A minibinder against ubiquitin-fold modifier-conjugating enzyme 1

The starting design was a helical minibinder of 90 residues that laid its first and fourth helices against a helix and neighboring strand of ubiquitin-fold modifier-conjugating enzyme 1. All structures and binding outcomes described here were computed by prediction, and none was measured.

Target sequence: MADEATRRVVSEIPVLKTNAGPRDRELWVQRLKEEYQSLIRYVENNKNADNDWFRLESNKEGTRSRVPQFSSYEFPRWFGKCWYIHDLLKYEFDIEFDIPITYPTTAPEIAVPELDGKTAKMYRGGKICLTDHFKPLWARNVPKFGLAHLMALGLGPWLAVEIPDLIQKGVIQHKEKCNESSH

Starting binder sequence: NELKDEINSYVKYLYNIMQYFADDETAKIVDEYYSKVSDKSLSLEEKYEIHKKYSSKILESSKDEEDKEQLKILLSRAKNKFKKNIRLAQ

Co-folded model of the target and the binder:
């Protein structure tokens, strides 16, 4: 079974209902709406409400289309940023991933291109290497897991292990110094 | 500057998400909001005044209670970001 820390994180993130992927037209729109609802609630439940540790974008232009039917195959790549605070210093990374055709059955694979080749916990192209427990956990929870779970159970823990090591090695530099109110 | 650039990026992010929670009438108001608030010549304070004005308009237009709740959360988080960056710029 998942450990208590994992169960606690999962209980704090709203589950998703619609089992739909990028090719499912109106059901995909409904799924995306649920994804943003889950992301908003996860971030709102964070005690640091003024500072998100990640931000995701699925529509690059902010187009007038309110039905993202074309975004699944025309905009398969999502982009974002994530932030990690270590010793009062804030580190910023660009992140990206493709929504797989089989989503939500298959979890997206997150890339941090800036870090490509800088850690053994990364595949070619900057795709982060998650623990062996992640894929079975994801598969067991389809379609209830979504992008918020990918962040909280995948990227978040990866950053917490890898970023301190990269800082110690002098491989990355902070973007800005955090003040006390930013903790 | 850097604080204003952060707000411009956040407003674009906000605009893209609000589209999922806006009916046709509300979406027109959201589009108008973005066209005005994205003007790079405006100060942070001027953008904040636009945000406050349009937050009320967007919420008054929204009819679906679940959508309105999500819009309210999004607009409130953006309001807090504006207030923080204005304070930091002083």
């Amino acid at each position: 079974m998942a450990d208590e820390a994992t169960r606690r994180v999962v209980s704090e993130i709203p589950v998703l209902k619609t089992n739909a992927g990028p090719r499912d037209r109106e059901l995909w729109v409904q799924r995306l709406k649920e994804e943003y609802q889950s992301l908003i609630r996860y971030v709102e439940n964070n005690k640091n409400a003024d500072n998100d540790w990640f931000r995701l974008e699925s529509n690059k232009e902010g187009t007038r289309s309110r039905v993202p039917q074309f975004s699944s195959y025309e905009f398969p790549r999502w982009f974002g940023k994530c932030w990690y605070i270590h010793d009062l210093l804030k580190y910023e990374f660009d992140i990206e991933f493709d929504i797989p055709i089989t989503y939500p059955t298959t979890a997206p694979e997150i890339a941090v291109p800036e870090l490509d080749g800088k850690t053994a916990k990364m595949y070619r192209g900057g795709k982060i290497c998650l623990t062996d427990h992640f894929k079975p956990l994801w598969a067991r929870n389809v379609p209830k897991f979504g992008l918020a779970h990918l962040m909280a159970l995948g990227l978040g823990p990866w950053l917490a292990v890898e970023i301190p090591d990269l800082i110690q090695k002098g491989v990355i530099q902070h973007k800005e110094k955090c003040n006390e109110s930013s903790h | 500057n850097e604080l204003k650039d952060e707000i411009n990026s956040y407003v674009k992010y906000l605009y893209n998400i609000m589209q999922y929670f806006a009916d046709d009438e509300t979406a027109k108001i959201v589009d108008e909001y973005y066209s005005k608030v994205s003007d790079k010549s405006l100060s942070l304070e001027e953008k904040y005044e636009i945000h406050k004005k349009y937050s009320s308009k967007i919420l008054e237009s929204s009819k679906d209670e679940e959508d309105k709740e999500q819009l309210k959360i999004l607009l409130s988080r953006a309001k807090n970001k504006f207030k923080k960056n204005i304070r930091l710029a002083q």

On the binder's first helix, I17, Y20 and F21 covered a patch formed by target L32, K33, Y36 and Q37, while S9 and Y13 met target R55 on the strand. On the fourth helix, Q70 rested against target Q37, and I73 and L74 against target I40. Salt bridges flanked this packing, joining binder D67 to target K33 and binder R77 to target E44 and D52. Each variant carried replacements in the parent sequence, meaning the best binder found up to that point.

Predicted affinity for the target after Y15R/Q70N improved. The shorter amide of N70, on the fourth helix, stayed against target Q37 and added hydrogen bonds to it and to target R41. On the first helix, R15 gave up the tyrosine's contact with target G62. Binder E66 also gained a hydrogen bond to target Q37, and binder Y20 and I73 reached target K33 and E44, respectively. The new hydrogen bonds offered a plausible explanation, but neither replacement was tested alone. Both were carried forward.

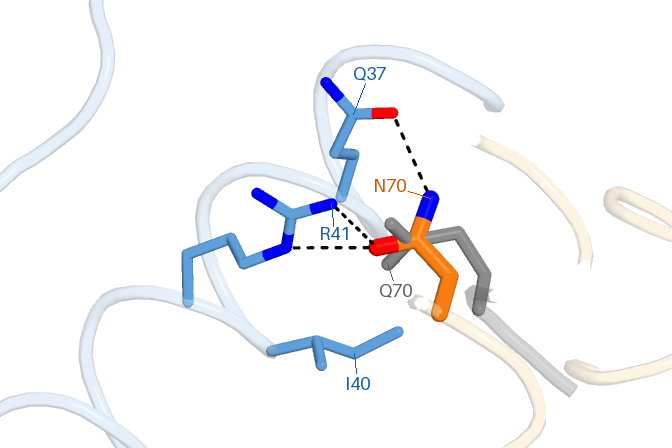
Q70N beside target Q37, I40 and R41, with the old side chain in gray, the new one in orange and target residues in blue. The close-ups each come from a single predicted structure, whose polar contacts are dashed; only those that persist from model to model count as bonds in the text.

Modeled binding with Y20W improved. The tyrosine on the first helix had lain against target L32, K33 and Y36, and tryptophan kept these neighbors while extending to F75 in a target loop. Its larger ring system probably filled this mostly nonpolar patch more completely. W20 entered the parent sequence.

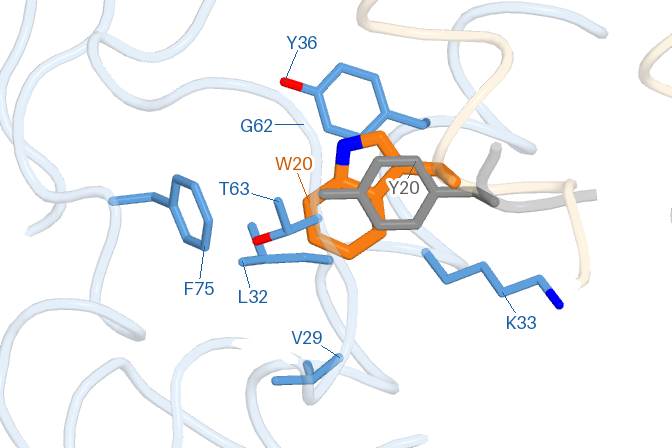
Y20W among target L32, K33, Y36 and F75.

The next replacement modeled was A22T, and it appeared to leave binding unaffected. Alanine in this binder loop had no lasting contact, and threonine only grazed target R66. Binder K84 slipped away from target D50 at no evident cost. The parent sequence was kept.

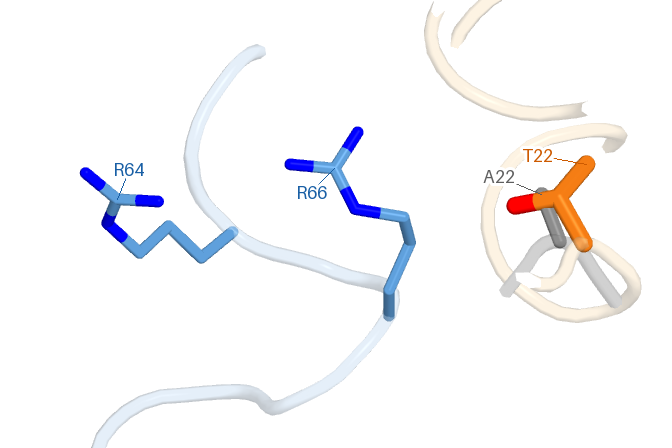
A22T near target R64 and R66.

Next to the parent sequence, the I73F variant was predicted to bind far worse. Isoleucine on the fourth helix had fitted against target I40, R41 and E44, whereas phenylalanine traded R41 for target V43. Binder W20 also lost target F75, and binder N70 lost its hydrogen bond to target Q37, suggesting that the bulky ring disturbed the fit well beyond its own site. I73 stayed.

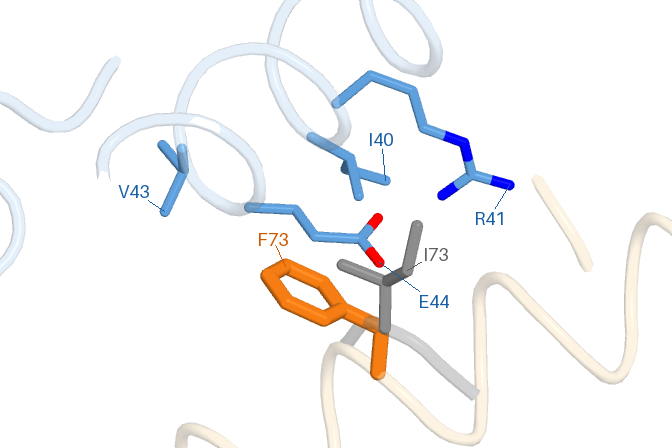
I73F beside target I40, R41, V43 and E44.

The R87E variant's computed binding paralleled that of the parent sequence. Neither side chain, near the end of the fourth helix, engaged the target steadily, which probably explained why even a charge reversal was tolerated. It was not adopted.

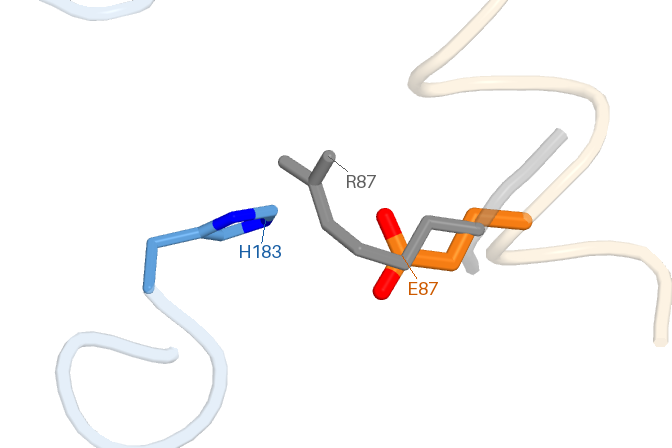
R87E shown with target H183.

When I73K was introduced, the prediction was much looser binding. Lysine still lay along target I40 and E44, but it brought a positive charge close to target R41, against which isoleucine had packed. Binder N70 lost its hold on target Q37 and R41. Repulsion may have added to the cost of removing a branched nonpolar side chain, and the variant was dropped.

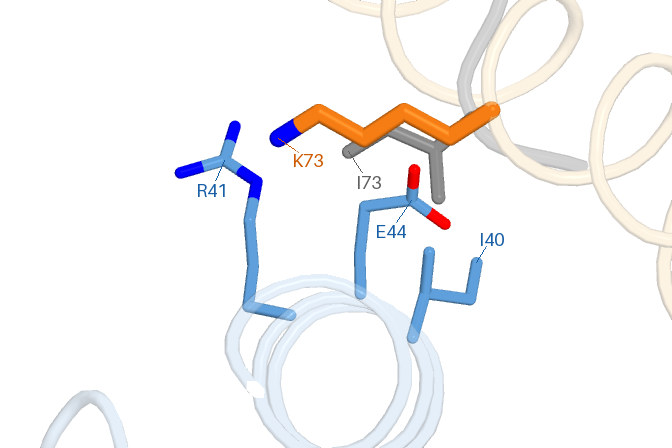
I73K beside target I40, R41 and E44.

Predicted affinity after I73N was greatly reduced. Asparagine formed a hydrogen bond with target E44 but lost the isoleucine's packing against target I40 and R41, and binder N70 parted from target Q37. The polar contact apparently could not repay the lost nonpolar cover, so isoleucine remained.

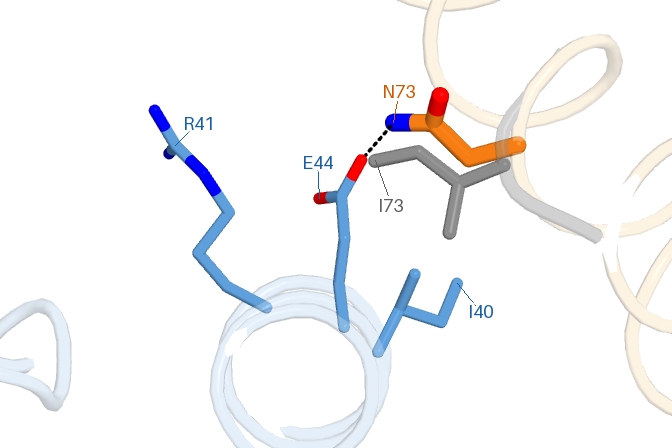
I73N with target I40, R41 and E44.

Computed binding with I73S worsened. Serine made hydrogen bonds to target R41 and E44 in place of the isoleucine's packing, leaving target I40 untouched, and binder R77 lost its salt bridge to target E44. The small side chain may have been easier to accommodate than asparagine while still covering too little surface. The parent sequence stood.

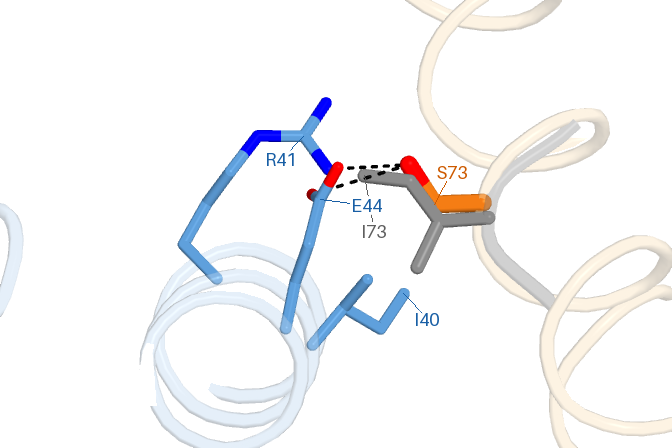
I73S facing target I40, R41 and E44.

W20H was modeled next, and it appeared to impair binding severely. Histidine retained target Y36 but no longer reached target L32, K33 or F75, and binder N70 lost its hydrogen bond to target Q37. A smaller, more polar ring seemed unable to span the patch, and W20 was retained.

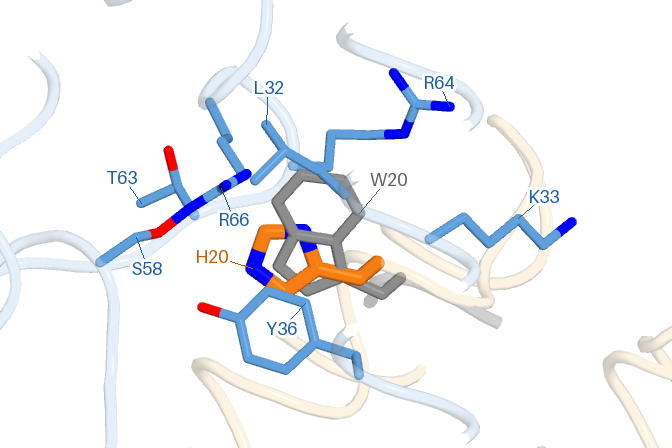
W20H near target L32, K33 and Y36.

Compared with the parent sequence, the N16K/E66R variant was expected to bind worse. On the first helix, N16 had only brushed target E61 and G62, whereas lysine lay against E61 and formed a salt bridge with target E57. On the fourth helix, arginine lost the hydrogen bond and most of the packing that E66 had made with target Q37, and binder N70 stopped packing there too. Losses around Q37 may have outweighed the new salt bridge, although the two effects were not separated. Neither replacement was kept.

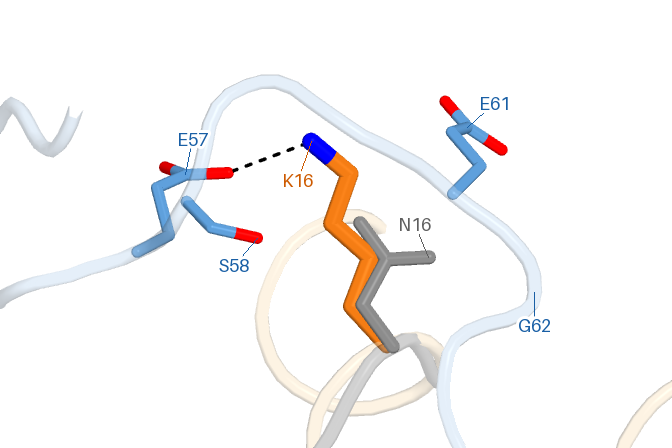
N16K beside target E57, E61 and G62.

The I73E variant's predicted binding fell far below that of the parent sequence. Glutamate formed a salt bridge with target R41 but gave up the packing against target I40 and E44. Binder W20 lost target K33, binder F21 lost target I40, and binder E66 lost its hydrogen bond to target Q37. Even a complementary charge seemed a poor exchange for the isoleucine's fit, and the variant was set aside.

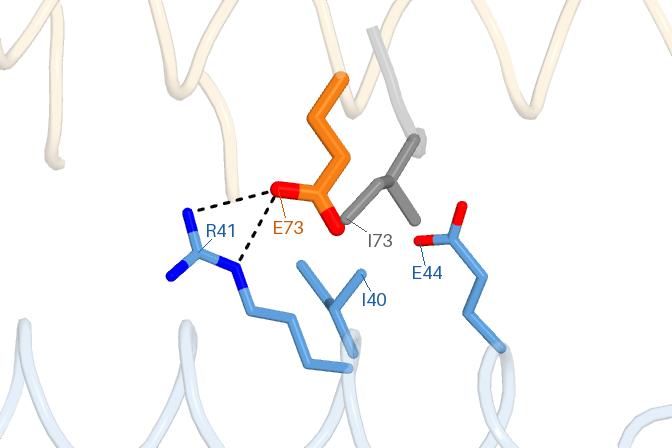
I73E among target I40, R41 and E44.

When E2D was introduced, modeled binding held steady. Neither acid, at the start of the first helix, had a persistent partner on the target, so shortening the side chain presumably changed little. The parent sequence kept E2.

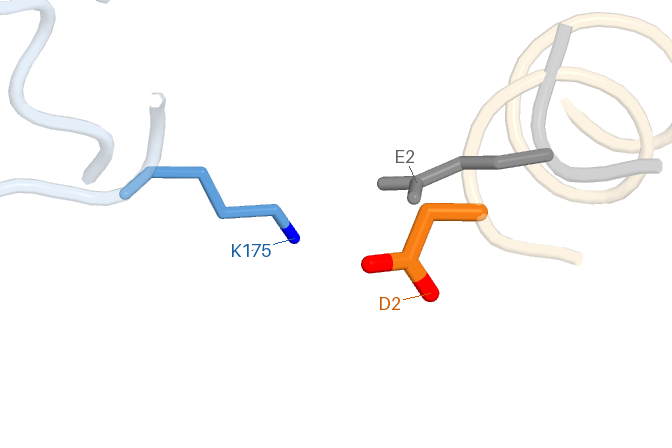
E2D shown with target K175.

Predicted affinity after E6D/Y10R was unchanged. Position 6 of the first helix stayed clear of the target with either acid. Binder Y10 had lightly touched target R55, and arginine instead formed a salt bridge with target D52. Exposed charge pairs often yield little because water competes for both partners, which may have applied here. Neither replacement went forward.

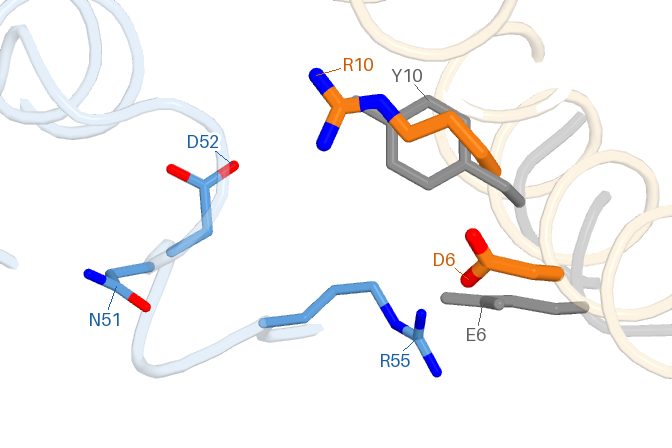
Y10R and E6D near target N51, D52 and R55.

Modeled binding with W20Y/S62Q worsened. The return to tyrosine preserved packing against target L32, K33 and Y36 but lost target F75, while binder loop position 62 made no lasting contact before or after. Together with the earlier gain from Y20W alone, this pointed to the smaller ring as the likely cause. The variant was discarded.

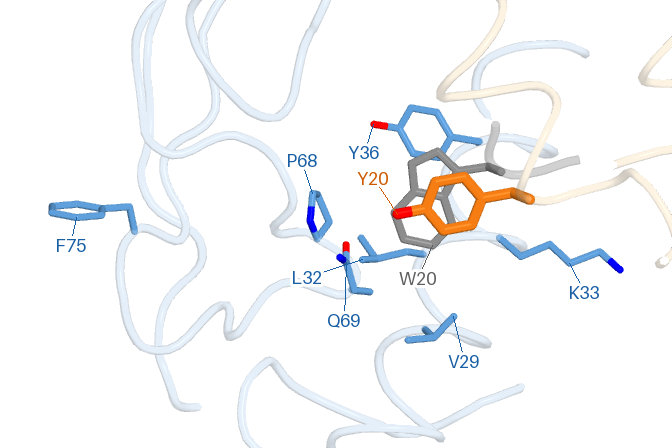
W20Y among target L32, K33, Y36 and F75.

The pair modeled next was N70H/I73Y, and it appeared to impair binding greatly. Histidine still touched target Q37 but lacked the asparagine's hydrogen bonds to target Q37 and R41, and binder E66 lost its bond to Q37 as well. Tyrosine, like isoleucine, lay against target I40 and R41, and it met target E44 through a hydrogen bond. The broken polar network, the bulky ring or both could have been responsible. The parent sequence was retained.

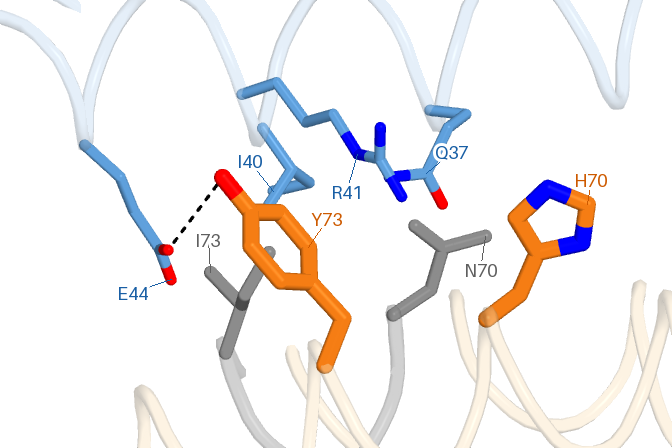
N70H and I73Y beside target Q37, I40, R41 and E44.

Next to the parent sequence, the W20F/K84S variant was predicted to bind far worse. Phenylalanine held target L32 and Y36 but lost target K33 and F75, and serine on the fourth helix gave up the lysine's contact with target D50. The result fitted a need for a broad ring at binder position 20, though K84S may have contributed. Both replacements were dropped.

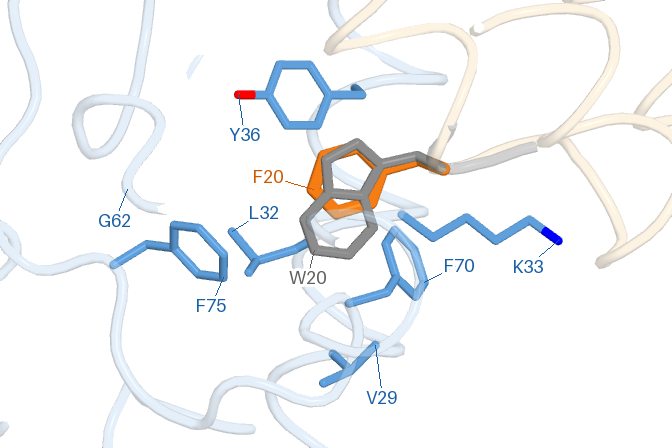
W20F with target L32, K33, Y36 and F75.

The W20L variant underperformed the parent sequence in computed binding by a wide margin. Of the tryptophan's partners, leucine kept only target Y36. Binder F21 also lost target I40, and binder N70 lost its hydrogen bonds to target Q37 and R41. Hydrophobicity without the reach of the indole ring was apparently insufficient, and W20 stayed.

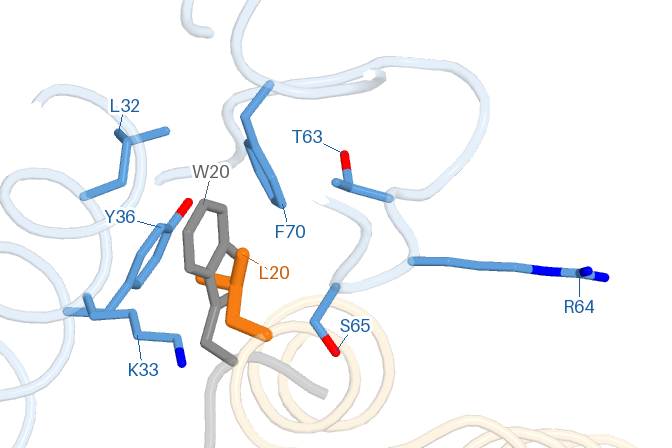
W20L near target L32, K33 and Y36.

When R77W was introduced, the prediction was tighter binding. Arginine on the fourth helix had formed salt bridges with target E44 and D52, and had both touched target V43 and bonded to its backbone. Tryptophan instead lay across target I40, V43 and E44, with a hydrogen bond to E44. The binder shifted on the target, bringing its K81 near the like charge of target R55. Broader nonpolar packing probably outweighed both that repulsion and the lost salt bridges, and W77 was carried forward.

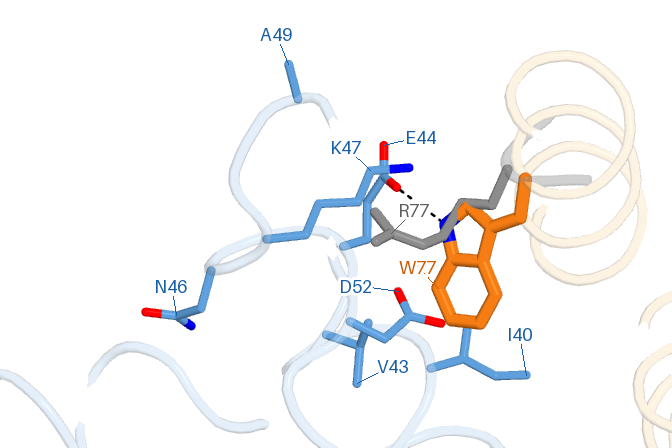
R77W beside target I40, V43, E44 and D52.

The best design overall was therefore Y15R/Y20W/Q70N/R77W. It was predicted to bind far better than the starting design, and its interface was modeled with confidence.

Final binder sequence: NELKDEINSYVKYLRNIMQWFADDETAKIVDEYYSKVSDKSLSLEEKYEIHKKYSSKILESSKDEEDKENLKILLSWAKNKFKKNIRLAQ

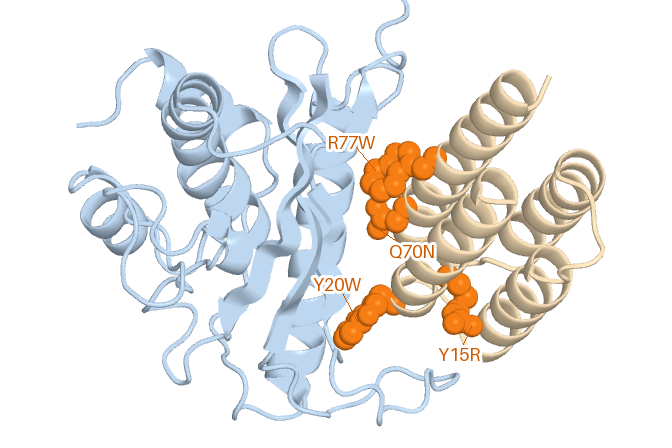
The final complex, with the target in pale blue, the binder in pale orange and the side chains of Y15R/Y20W/Q70N/R77W as orange spheres.

The predictions favored a binder that covered the target helix from L32 to E44 with closely fitted nonpolar side chains. Tryptophan suited both ends, at binder position 20 over target L32, K33, Y36 and F75, and at position 77 over target I40, V43 and E44. Between them, binder I17, F21, I73 and L74 gathered around target I40, with position 73 preferring compact, branched isoleucine to every alternative tried. The favored polar edge used binder E66 and the short amide of N70 to bond with target Q37, N70 again for target R41, and binder D67 to pair with target K33.

The predictions argued against smaller side chains at binder position 20, against aromatic, polar or charged ones at 73, and against variants that loosened the contacts around target Q37. Replacements at the peripheral binder positions 2, 6, 10, 22 and 87 made little difference, and added salt bridges were no reliable route to better predicted binding.